# Designing an antibody Fv against Psb28

The target is Psb28, a photosystem II reaction center protein from the red alga Cyanidioschyzon merolae.

Target sequence: MASIQFIQGVDEDIIPTVRLTRSRDGQTGTAVFRFVQPKLLQQQGEITGMYMIDEEGEIVTREVQAKFVNGQPQIIEALYVMKNAQAWERFMRFMNRYAEAKGLSFQRS

The site spans strands, helices and a terminal loop. The strands present hydrophobic Val18 and Leu20 alongside positively charged Arg19, Arg22 and Arg34. The helices contribute Trp88, Met92, Met95, Glu100 and Phe106, and the loop runs from Gln107 to Ser109.

Starting Fv: VH: QVQLVQSGAEVKKPGSSVKVSCKASGGDFDVYIISWVRQAPGQGLEYLGWILPYWDKAKYNEKFKGRVTITADKSTSTAYMELSSLRSEDTAVYYCARDDDIEFPFLDLAYWGQGTMVTVSS VL: DVVMTQSPLSLPVTLGQPASISCRSSQSLLYNNRYNYLYWFQQRPGQSPRRLIYKASNRDSGVPDRFSGSGSGTDFTLKISRVEAEDVGVYYCMQSVQGPVTFGQGTKLEIK

Predicted structure:
Amino acid sequence: MASIQFIQGVDEDIIPTVRLTRSRDGQTGTAVFRFVQPKLLQQQGEITGMYMIDEEGEIVTREVQAKFVNGQPQIIEALYVMKNAQAWERFMRFMNRYAEAKGLSFQRS
Amino acid sequence: QVQLVQSGAEVKKPGSSVKVSCKASGGDFDVYIISWVRQAPGQGLEYLGWILPYWDKAKYNEKFKGRVTITADKSTSTAYMELSSLRSEDTAVYYCARDDDIEFPFLDLAYWGQGTMVTVSS
Amino acid sequence: DVVMTQSPLSLPVTLGQPASISCRSSQSLLYNNRYNYLYWFQQRPGQSPRRLIYKASNRDSGVPDRFSGSGSGTDFTLKISRVEAEDVGVYYCMQSVQGPVTFGQGTKLEIK
């Protein structure tokens, strides 16, 4: 079942917003994930990446930042860069599976 | 510049179906949600549903479940809305609208087609 | 369904005067303590709707700065600081925080 983890073996239950960009030729793109008050902020652990896990394996990005509000980390932002069409297509398959696993559409039910 | 051009006006009999097209230009097609909205004469806006062409995945307002079908043809950058079992109260202008952002899980309806008048009369 | 209630439904305004349109939702439109998924549209006579404001307070490109949106949670306002003749039309609020997308009833702005 598709999931997102910041610590391997620990599913992140907070559902992020995901903003995508795609180049005009469709060969590159970016995805920016924003998690507000994610579960990992309640645990002692060092964030080394974000793992997007499904039946095909995992996609990893190391571009993960905590955003602070009043001196406390409240938001985790992750950037995933897709450098070619193959990476984009793989990411889109993950996103479709993740949306299904979380009972999401582009509009909350 | 994003443009959405819809098919022409239609006059239909009760019990028939109508299929309205919406051709998108001026950008990428398959990764943006296309929504369908209608407006009966002198009335407000009513949401029908949406499609994400990349996944060929559509979702419908439950009010129209079983009567509305939304599809897309990526090769022609065209979305379609088909409404079946037409009644006189389905007389309306039908709009397509496209999102500006690819932001999961929400819709923003940034760009609108010119509208297609569908008249249902006997 | 989230119910969107606009007031007033009819708004006659003198040219050059301010106008204010209220939109109230039956549920909070604030998601993840980040954005209010509330949008304002203008429909001029005989035209398609045009988005003016996205996420409660952000003007779309090409929208005059006399238009502003404000509010949070369940209460939102569209303001026109000085009404012009081209502002005649019907204004709709819309929410996209919970499916299905729903619109307010519309506010018809007229020049008196």

Binder residues carry the prefix VH or VL and are numbered sequentially along each chain; unprefixed residues belong to the target. Nothing here is measured in an assay: all structures and outcomes are predictions. Each step modifies the running best, initially the starting Fv.

## Step 1: VH Ile33Leu, VH Ile102Tyr, VL Asn32Val

This variant scores far below the start. Beforehand, VH Ile33 touches Phe106, VL Asn32 touches Val36, and VH Ile102 holds Leu20 through packing and a backbone hydrogen bond. The model cannot place the variant reliably, so crowding by the larger tyrosine is only a possible explanation.

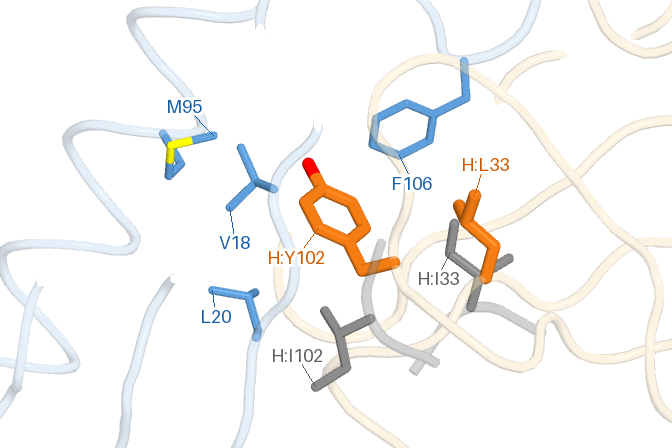
VH Ile102Tyr and VH Ile33Leu near Leu20 and Phe106, with old side chains gray, new ones orange and target residues blue. Here and below, any dashes link polar atoms that lie close in one sampled model; a bond that most other predictions lack is treated as absent in the text.

## Step 2: VH Trp55Leu, VH Asp101Leu, VL Tyr31His

These changes are predicted to be strongly deleterious. VH Trp55 originally covers Met92, Met95, Asn96 and Phe106, VH Asp101 pairs with Arg19, and VL Tyr31 meets Thr17. No dependable pose emerges, plausibly because a broad ring and a complementary charge disappear together.

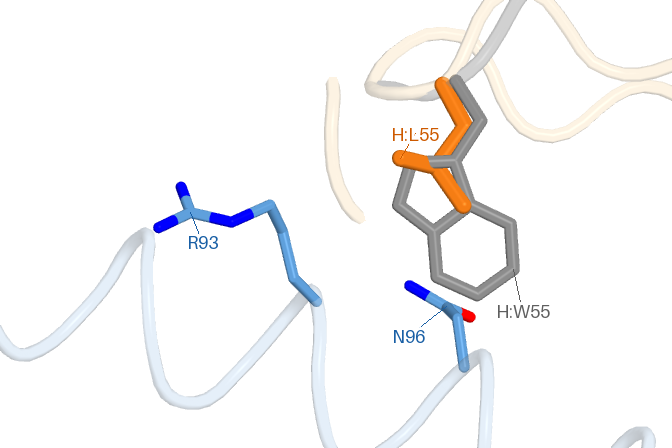
VH Trp55Leu near Arg93 and Asn96, with the old binder overlaid on the new pose.

## Step 3: VH Lys57Ser, VH Glu103Asp, VH Pro105Ile

By the model, this design is less likely to bind. Serine loses the bonds that VH Lys57 makes to Asn96 and Glu100. In a shifted pose, the shorter acid at VH 103 pairs with Arg108 instead of Arg19. New packing of VH Ile105 against Ala99 and Leu104 apparently does not compensate.

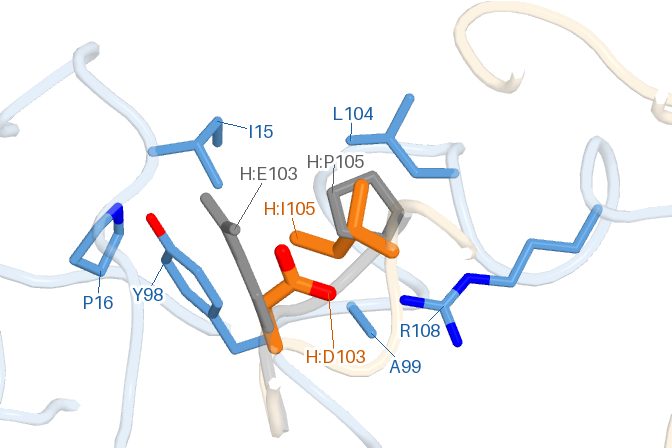
VH Pro105Ile and VH Glu103Asp, overlaid near Ala99, Leu104 and Arg108.

## Step 4: VH Ile33Arg, VH Phe104Tyr, VH Pro105Trp

The predicted effect is neutral, and the start remains the running best. VH Arg33 still meets Phe106, while VH Trp105 spreads across a hydrophobic patch including Val18, Met95 and Tyr98. However, the pose moves, VH 104 loses its backbone bond to Val18, and VH Asp28 leaves Arg22. Gains and losses may cancel.

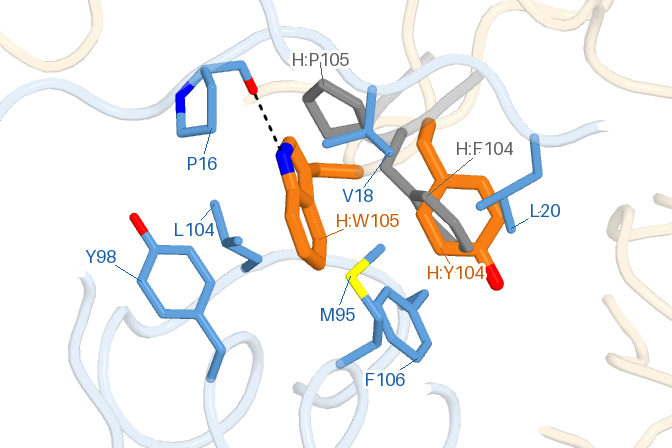
VH Pro105Trp and VH Phe104Tyr among Val18, Met95, Tyr98 and Phe106.

## Step 5: VH Glu103Ile, VH Phe104Leu, VL Pro100Gln

This combination scores above the start and becomes the running best. CDR-H3 trades bonds to Val18, Arg19 and Leu20 for helix packing: VH Ile103 reaches Met92 and Met95, and VH Leu104 meets Met95, Tyr98, Ala99 and Leu104. Aliphatic side chains plausibly suit this nonpolar face. VL 100 contributes little contact before or after.

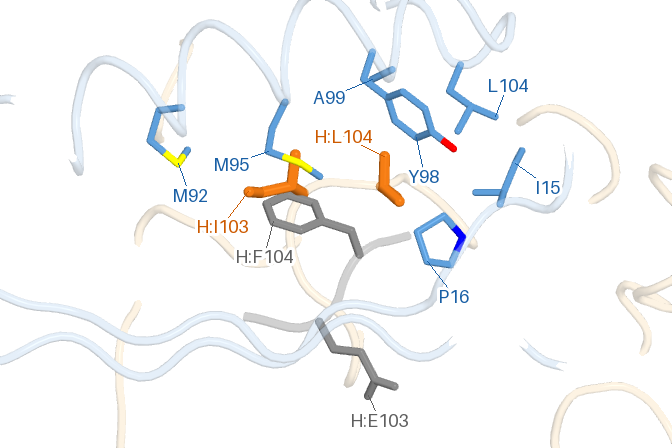
VH Phe104Leu and VH Glu103Ile beside Met92, Met95 and Tyr98.

## Step 6: VH Lys59Leu, VH Asp100Trp

The pair is predicted to be deleterious. VH Asp100 holds Arg19 through a salt bridge and a backbone hydrogen bond, whereas tryptophan only grazes it. VH 59 remains peripheral, so the lost charge pair is the likelier cause, although the pose also moves.

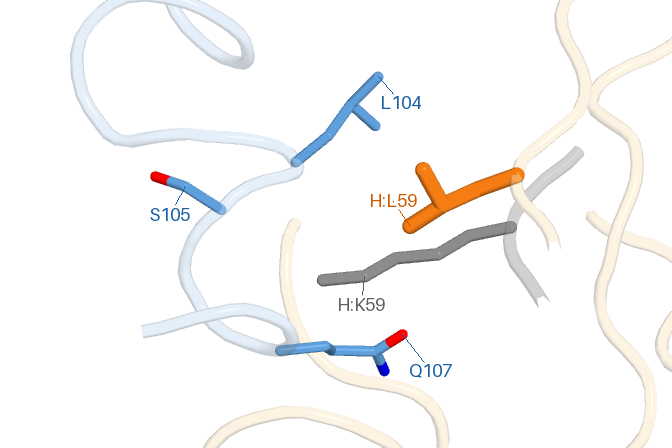
VH Lys59Leu near Leu104, Ser105 and Gln107.

## Step 7: VH Ile103Glu, VH Pro105Gly

The result scores below the running best. Glutamate regains the Arg19 salt bridge but gives up both methionines, and glycine loses proline's packing against Leu104 and Phe106. Here, the restored charge pair seems not to repay the lost hydrophobic contact.

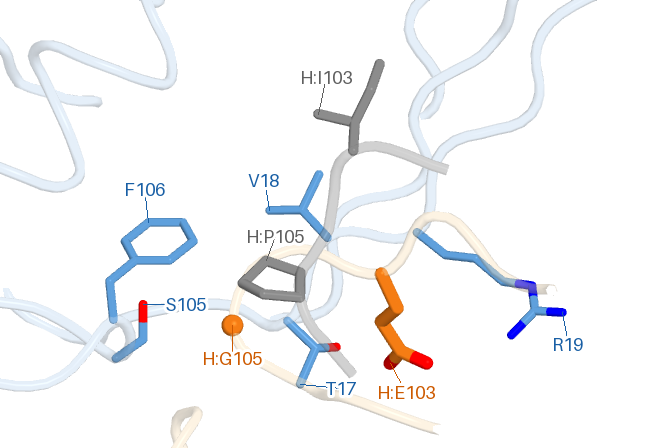
VH Ile103Glu and VH Pro105Gly, overlaid near Arg19 and Phe106.

## Step 8: VH Ala58Tyr, VH Pro105Trp

Binding becomes less likely, by the model. VH Trp105 keeps Phe106 and reaches Met95 and Asn96, but VH 58 loses its backbone bond to Gln107. VH Trp55 also leaves Asn96 and Phe106, suggesting that the two tryptophans compete for one surface.

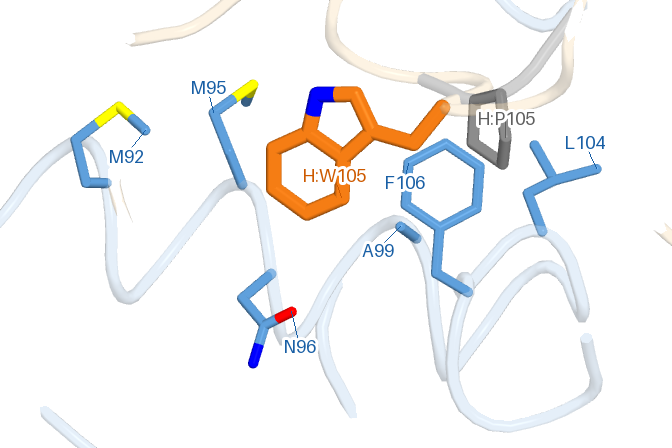
VH Pro105Trp beside Met95, Asn96 and Phe106.

## Step 9: VH Leu52Phe, VH Leu104Phe, VH Pro105Gly

The prediction for this set is deleterious. VH 52 retains Phe106, but VH Phe104 moves from the helical face to Ile15, Pro16 and Thr17, and VH Gly105 makes no lasting contact. Withdrawal of CDR-H3 from the hydrophobic patch may explain the decline.

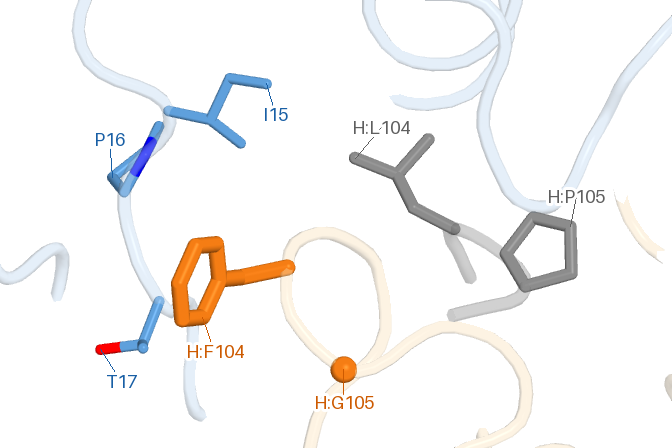
VH Leu104Phe and VH Pro105Gly, overlaid near Ile15, Pro16 and Thr17.

## Step 10: VH Val31Asp, VH Pro105Gly, VL Arg34Glu

The model finds this variant much less likely to bind. The replaced residues all supply packing: VH Val31 against Trp88 and Met92, VH Pro105 against Leu104 and Phe106, and VL Arg34 against Ile14, Val36 and Gln37. The new pose is too uncertain to show which loss matters.

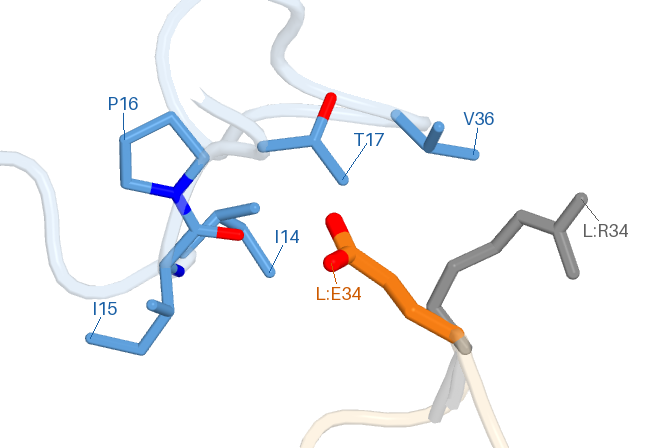
VL Arg34Glu, overlaid near Ile14 and Val36.

## Step 11: VH Asp101Glu, VL Arg34Gly

This pair scores about level with the running best and is not kept. VH 101 loses its Arg19 salt bridge, and VL 34 retains only a glancing contact with Val36. New backbone bonds from CDR-H2 to Arg108 may offset these losses.

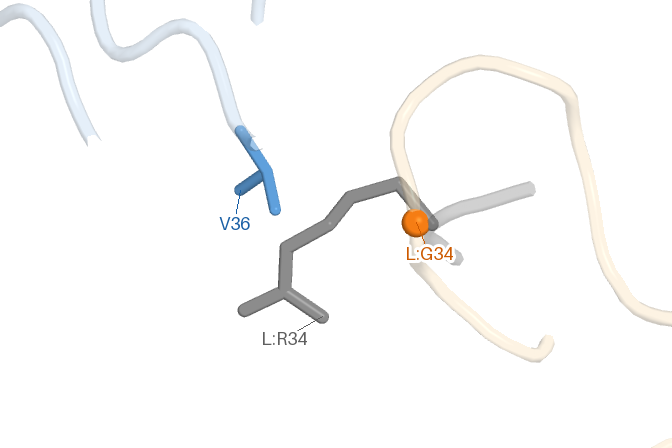
VL Arg34Gly, overlaid near Val36.

## Step 12: VH Leu52Phe, VH Leu104Phe, VL Arg34Glu

These changes are predicted to be slightly beneficial, and all enter the running best. VH Phe52 moves from Phe106 to Met92, while VH Phe104 keeps Met95 and recovers the backbone bond to Val18. VL Glu34 forms a salt bridge with the target's Arg34, which faces a like charge in the starting Fv. Charge matching and strand pairing may both help.

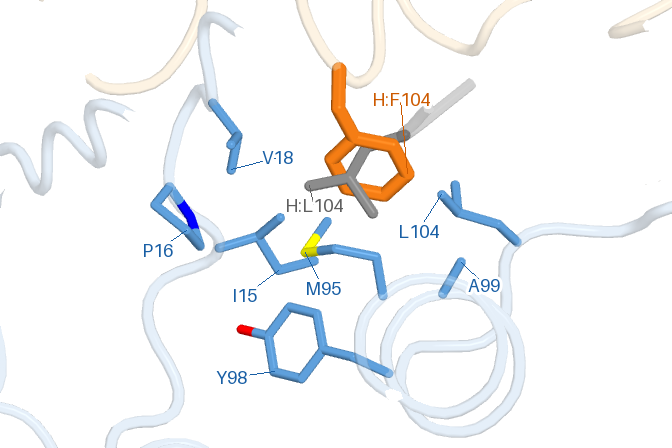
VH Leu104Phe near Val18, Met95 and Tyr98.

## Step 13: VH Val31Asp, VH Ile33Val

The variant scores below the new running best. Aspartate turns a marginal contact with Arg22 into a salt bridge, and VH 33 has no stable partner in either form. Some packing against Arg19 and Val36 disappears elsewhere, but the contacts do not clearly explain the result.

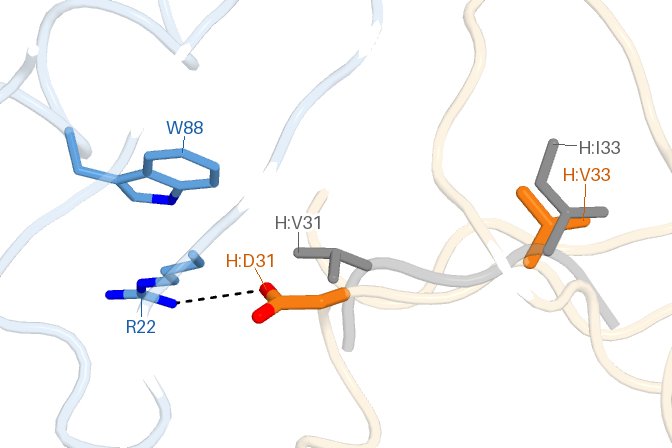
VH Val31Asp and VH Ile33Val with Arg22 and Trp88.

## Step 14: VH Asp30Gln, VH Lys59Ser, VL Glu34Val

Together these make binding less likely, by the model. VH 30 and VH 59 remain marginal, while VL Val34 keeps Val36 but cannot pair with the target's Arg34. Salt bridges to Arg19 and Arg22 also break as the pose shifts, pointing to poorer charge complementarity.

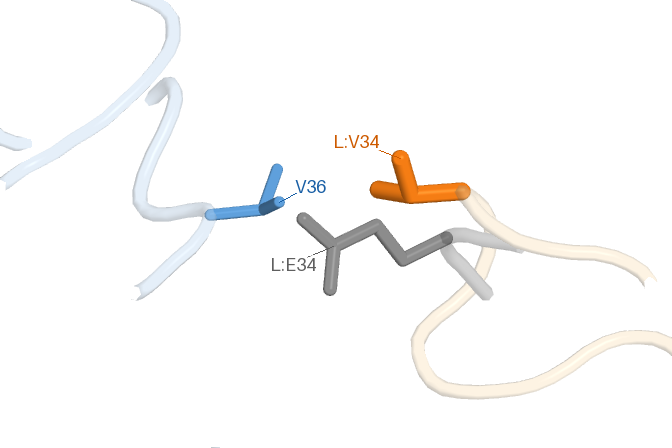
VL Glu34Val, overlaid near Val36.

## Step 15: VH Tyr54His, VH Ile103Asp, VL Tyr31Leu

A strongly deleterious effect is predicted. VH His54 preserves the Trp88 and Met92 contacts, and VL 31 still only brushes Ile15. VH 103, however, moves from Arg19 to Thr17. The damage may be indirect, since the Val18 backbone bond and salt bridges to Arg22 and Arg34 also disappear.

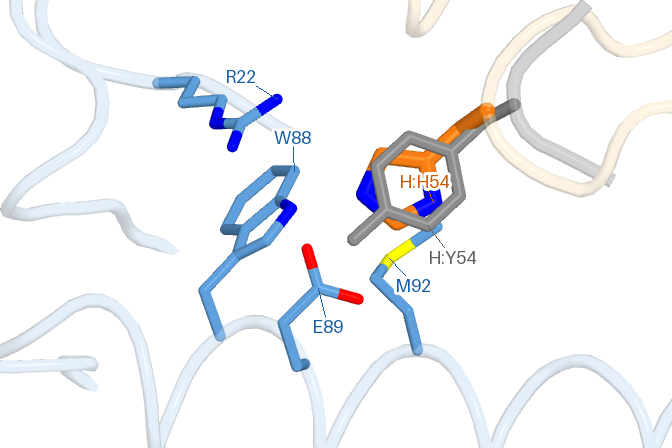
VH Tyr54His beside Trp88 and Met92.

## Step 16: VH Val31Ala, VH Phe104Tyr, VL Tyr37His

This design scores far below the running best. VH 31 and VL 37 have little contact to lose. VH Tyr104 keeps Val18 but leaves Met95 and bonds to Ser105, while CDR-H2 loses hydrogen bonds to Trp88 and Asn96. The hydroxyl may redirect the ring here, although tyrosine is tolerated in step 4.

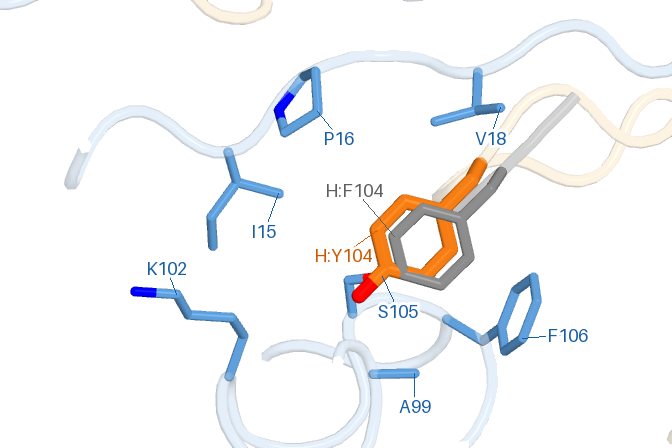
VH Phe104Tyr near Val18, Ser105 and Phe106.

## Step 17: VH Val31Asp, VH Pro105Gly

The model predicts a deleterious effect. VH Asp31 gains a salt bridge with Arg22 as VH Asp28 loses its own, so the added acid seems merely to replace its neighbor. Glycine meanwhile surrenders proline's contact with Leu104.

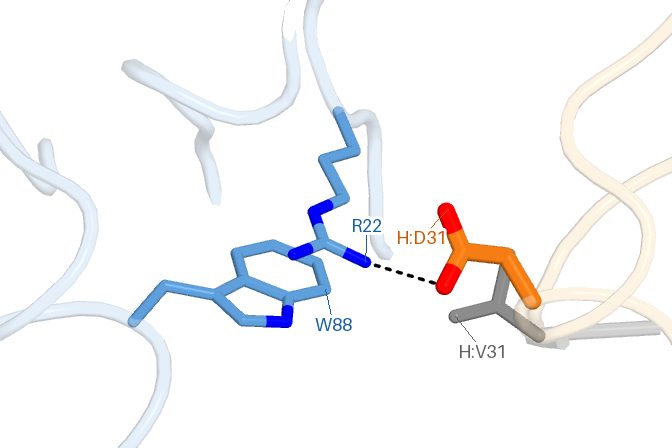
VH Val31Asp beside Arg22 and Trp88.

## Step 18: VH Phe104Ile, VL Glu34Gln, VL Tyr35Trp

By the model, the variant is less likely to bind. VH Ile104 abandons Val18 and Met95 for Ile15 and Leu104. Both new VL residues also settle against Ile15, and neutral glutamine loses the bridge to the target's Arg34. The new packing appears a poor substitute.

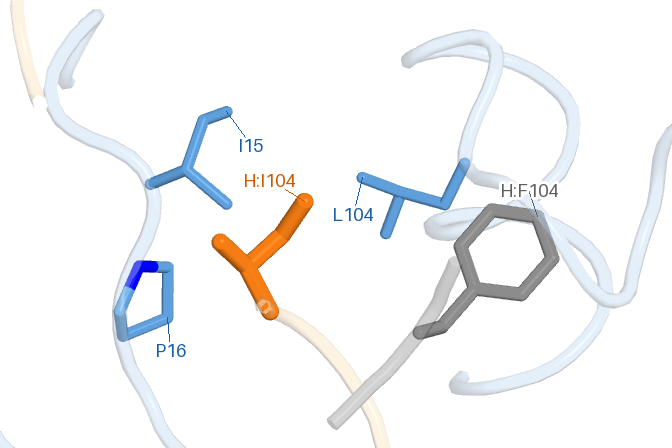
VH Phe104Ile, overlaid near Ile15, Pro16 and Leu104.

## Step 19: VH Ile103Glu, VH Pro105Gly

The pair scores above the running best and is kept. VH Glu103 lies against Arg19 as isoleucine does, adding an opposite charge without a modelled salt bridge. Glycine releases Leu104, and the shifted pose brings VL Tyr31 onto Thr17. Unlike in step 7, VH 103 has no methionine packing to lose, which may explain why identical changes fare differently.

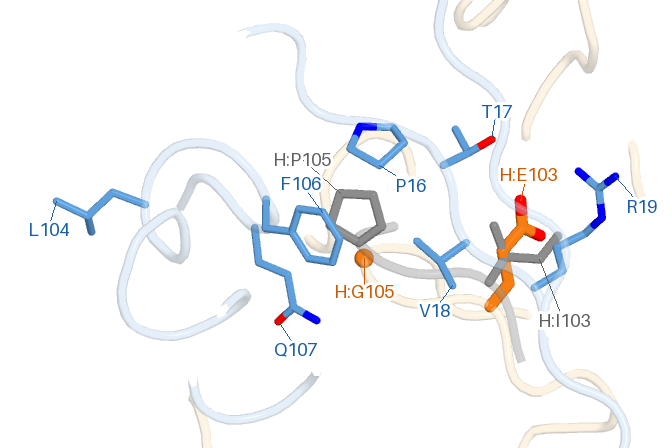
VH Ile103Glu and VH Pro105Gly near Arg19, Phe106 and Gln107.

## The overall best design

The step 19 design scores far above the start. It carries VH Leu52Phe, VH Pro105Gly, VL Arg34Glu and VL Pro100Gln, while VH 103 and VH 104 are back to their starting residues. No change is tested alone, so individual credit remains uncertain.

Final Fv: VH: QVQLVQSGAEVKKPGSSVKVSCKASGGDFDVYIISWVRQAPGQGLEYLGWIFPYWDKAKYNEKFKGRVTITADKSTSTAYMELSSLRSEDTAVYYCARDDDIEFGFLDLAYWGQGTMVTVSS VL: DVVMTQSPLSLPVTLGQPASISCRSSQSLLYNNEYNYLYWFQQRPGQSPRRLIYKASNRDSGVPDRFSGSGSGTDFTLKISRVEAEDVGVYYCMQSVQGQVTFGQGTKLEIK

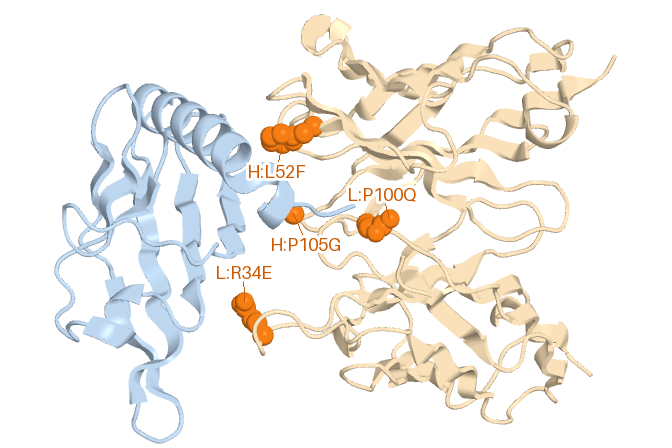
The final complex, with the target pale blue, the binder pale orange and side chains that differ from the start as orange spheres.

## What Psb28 wants from a binder

The predictions favor a CDR-H3 that pairs with the target's strand, through backbone bonds from VH Ile102 to Leu20 and VH Phe104 to Val18. That phenylalanine also links the strand to Met92, Met95 and Phe106. Aromatic side chains at VH 52, VH 54 and VH 55 cover the helix from Trp88 to Ala99.

Around this core, the model favors complementary charges: acids at VH 28 and VH 30 for Arg22, glutamate at VH 103 beside Arg19, glutamate at VL 34 for Arg19 and Arg34, and lysine at VH 57 for Glu100.

The predictions discourage another acid at VH 31 and combinations that shrink VH Trp55 or remove acids facing the arginines. Extra bulk at VH 105 brings no predicted gain in the combinations tried, and glycine there accompanies a gain only alongside VH Phe52, VH Glu103, VH Phe104 and VL Glu34 together, so these positions are best chosen as a set.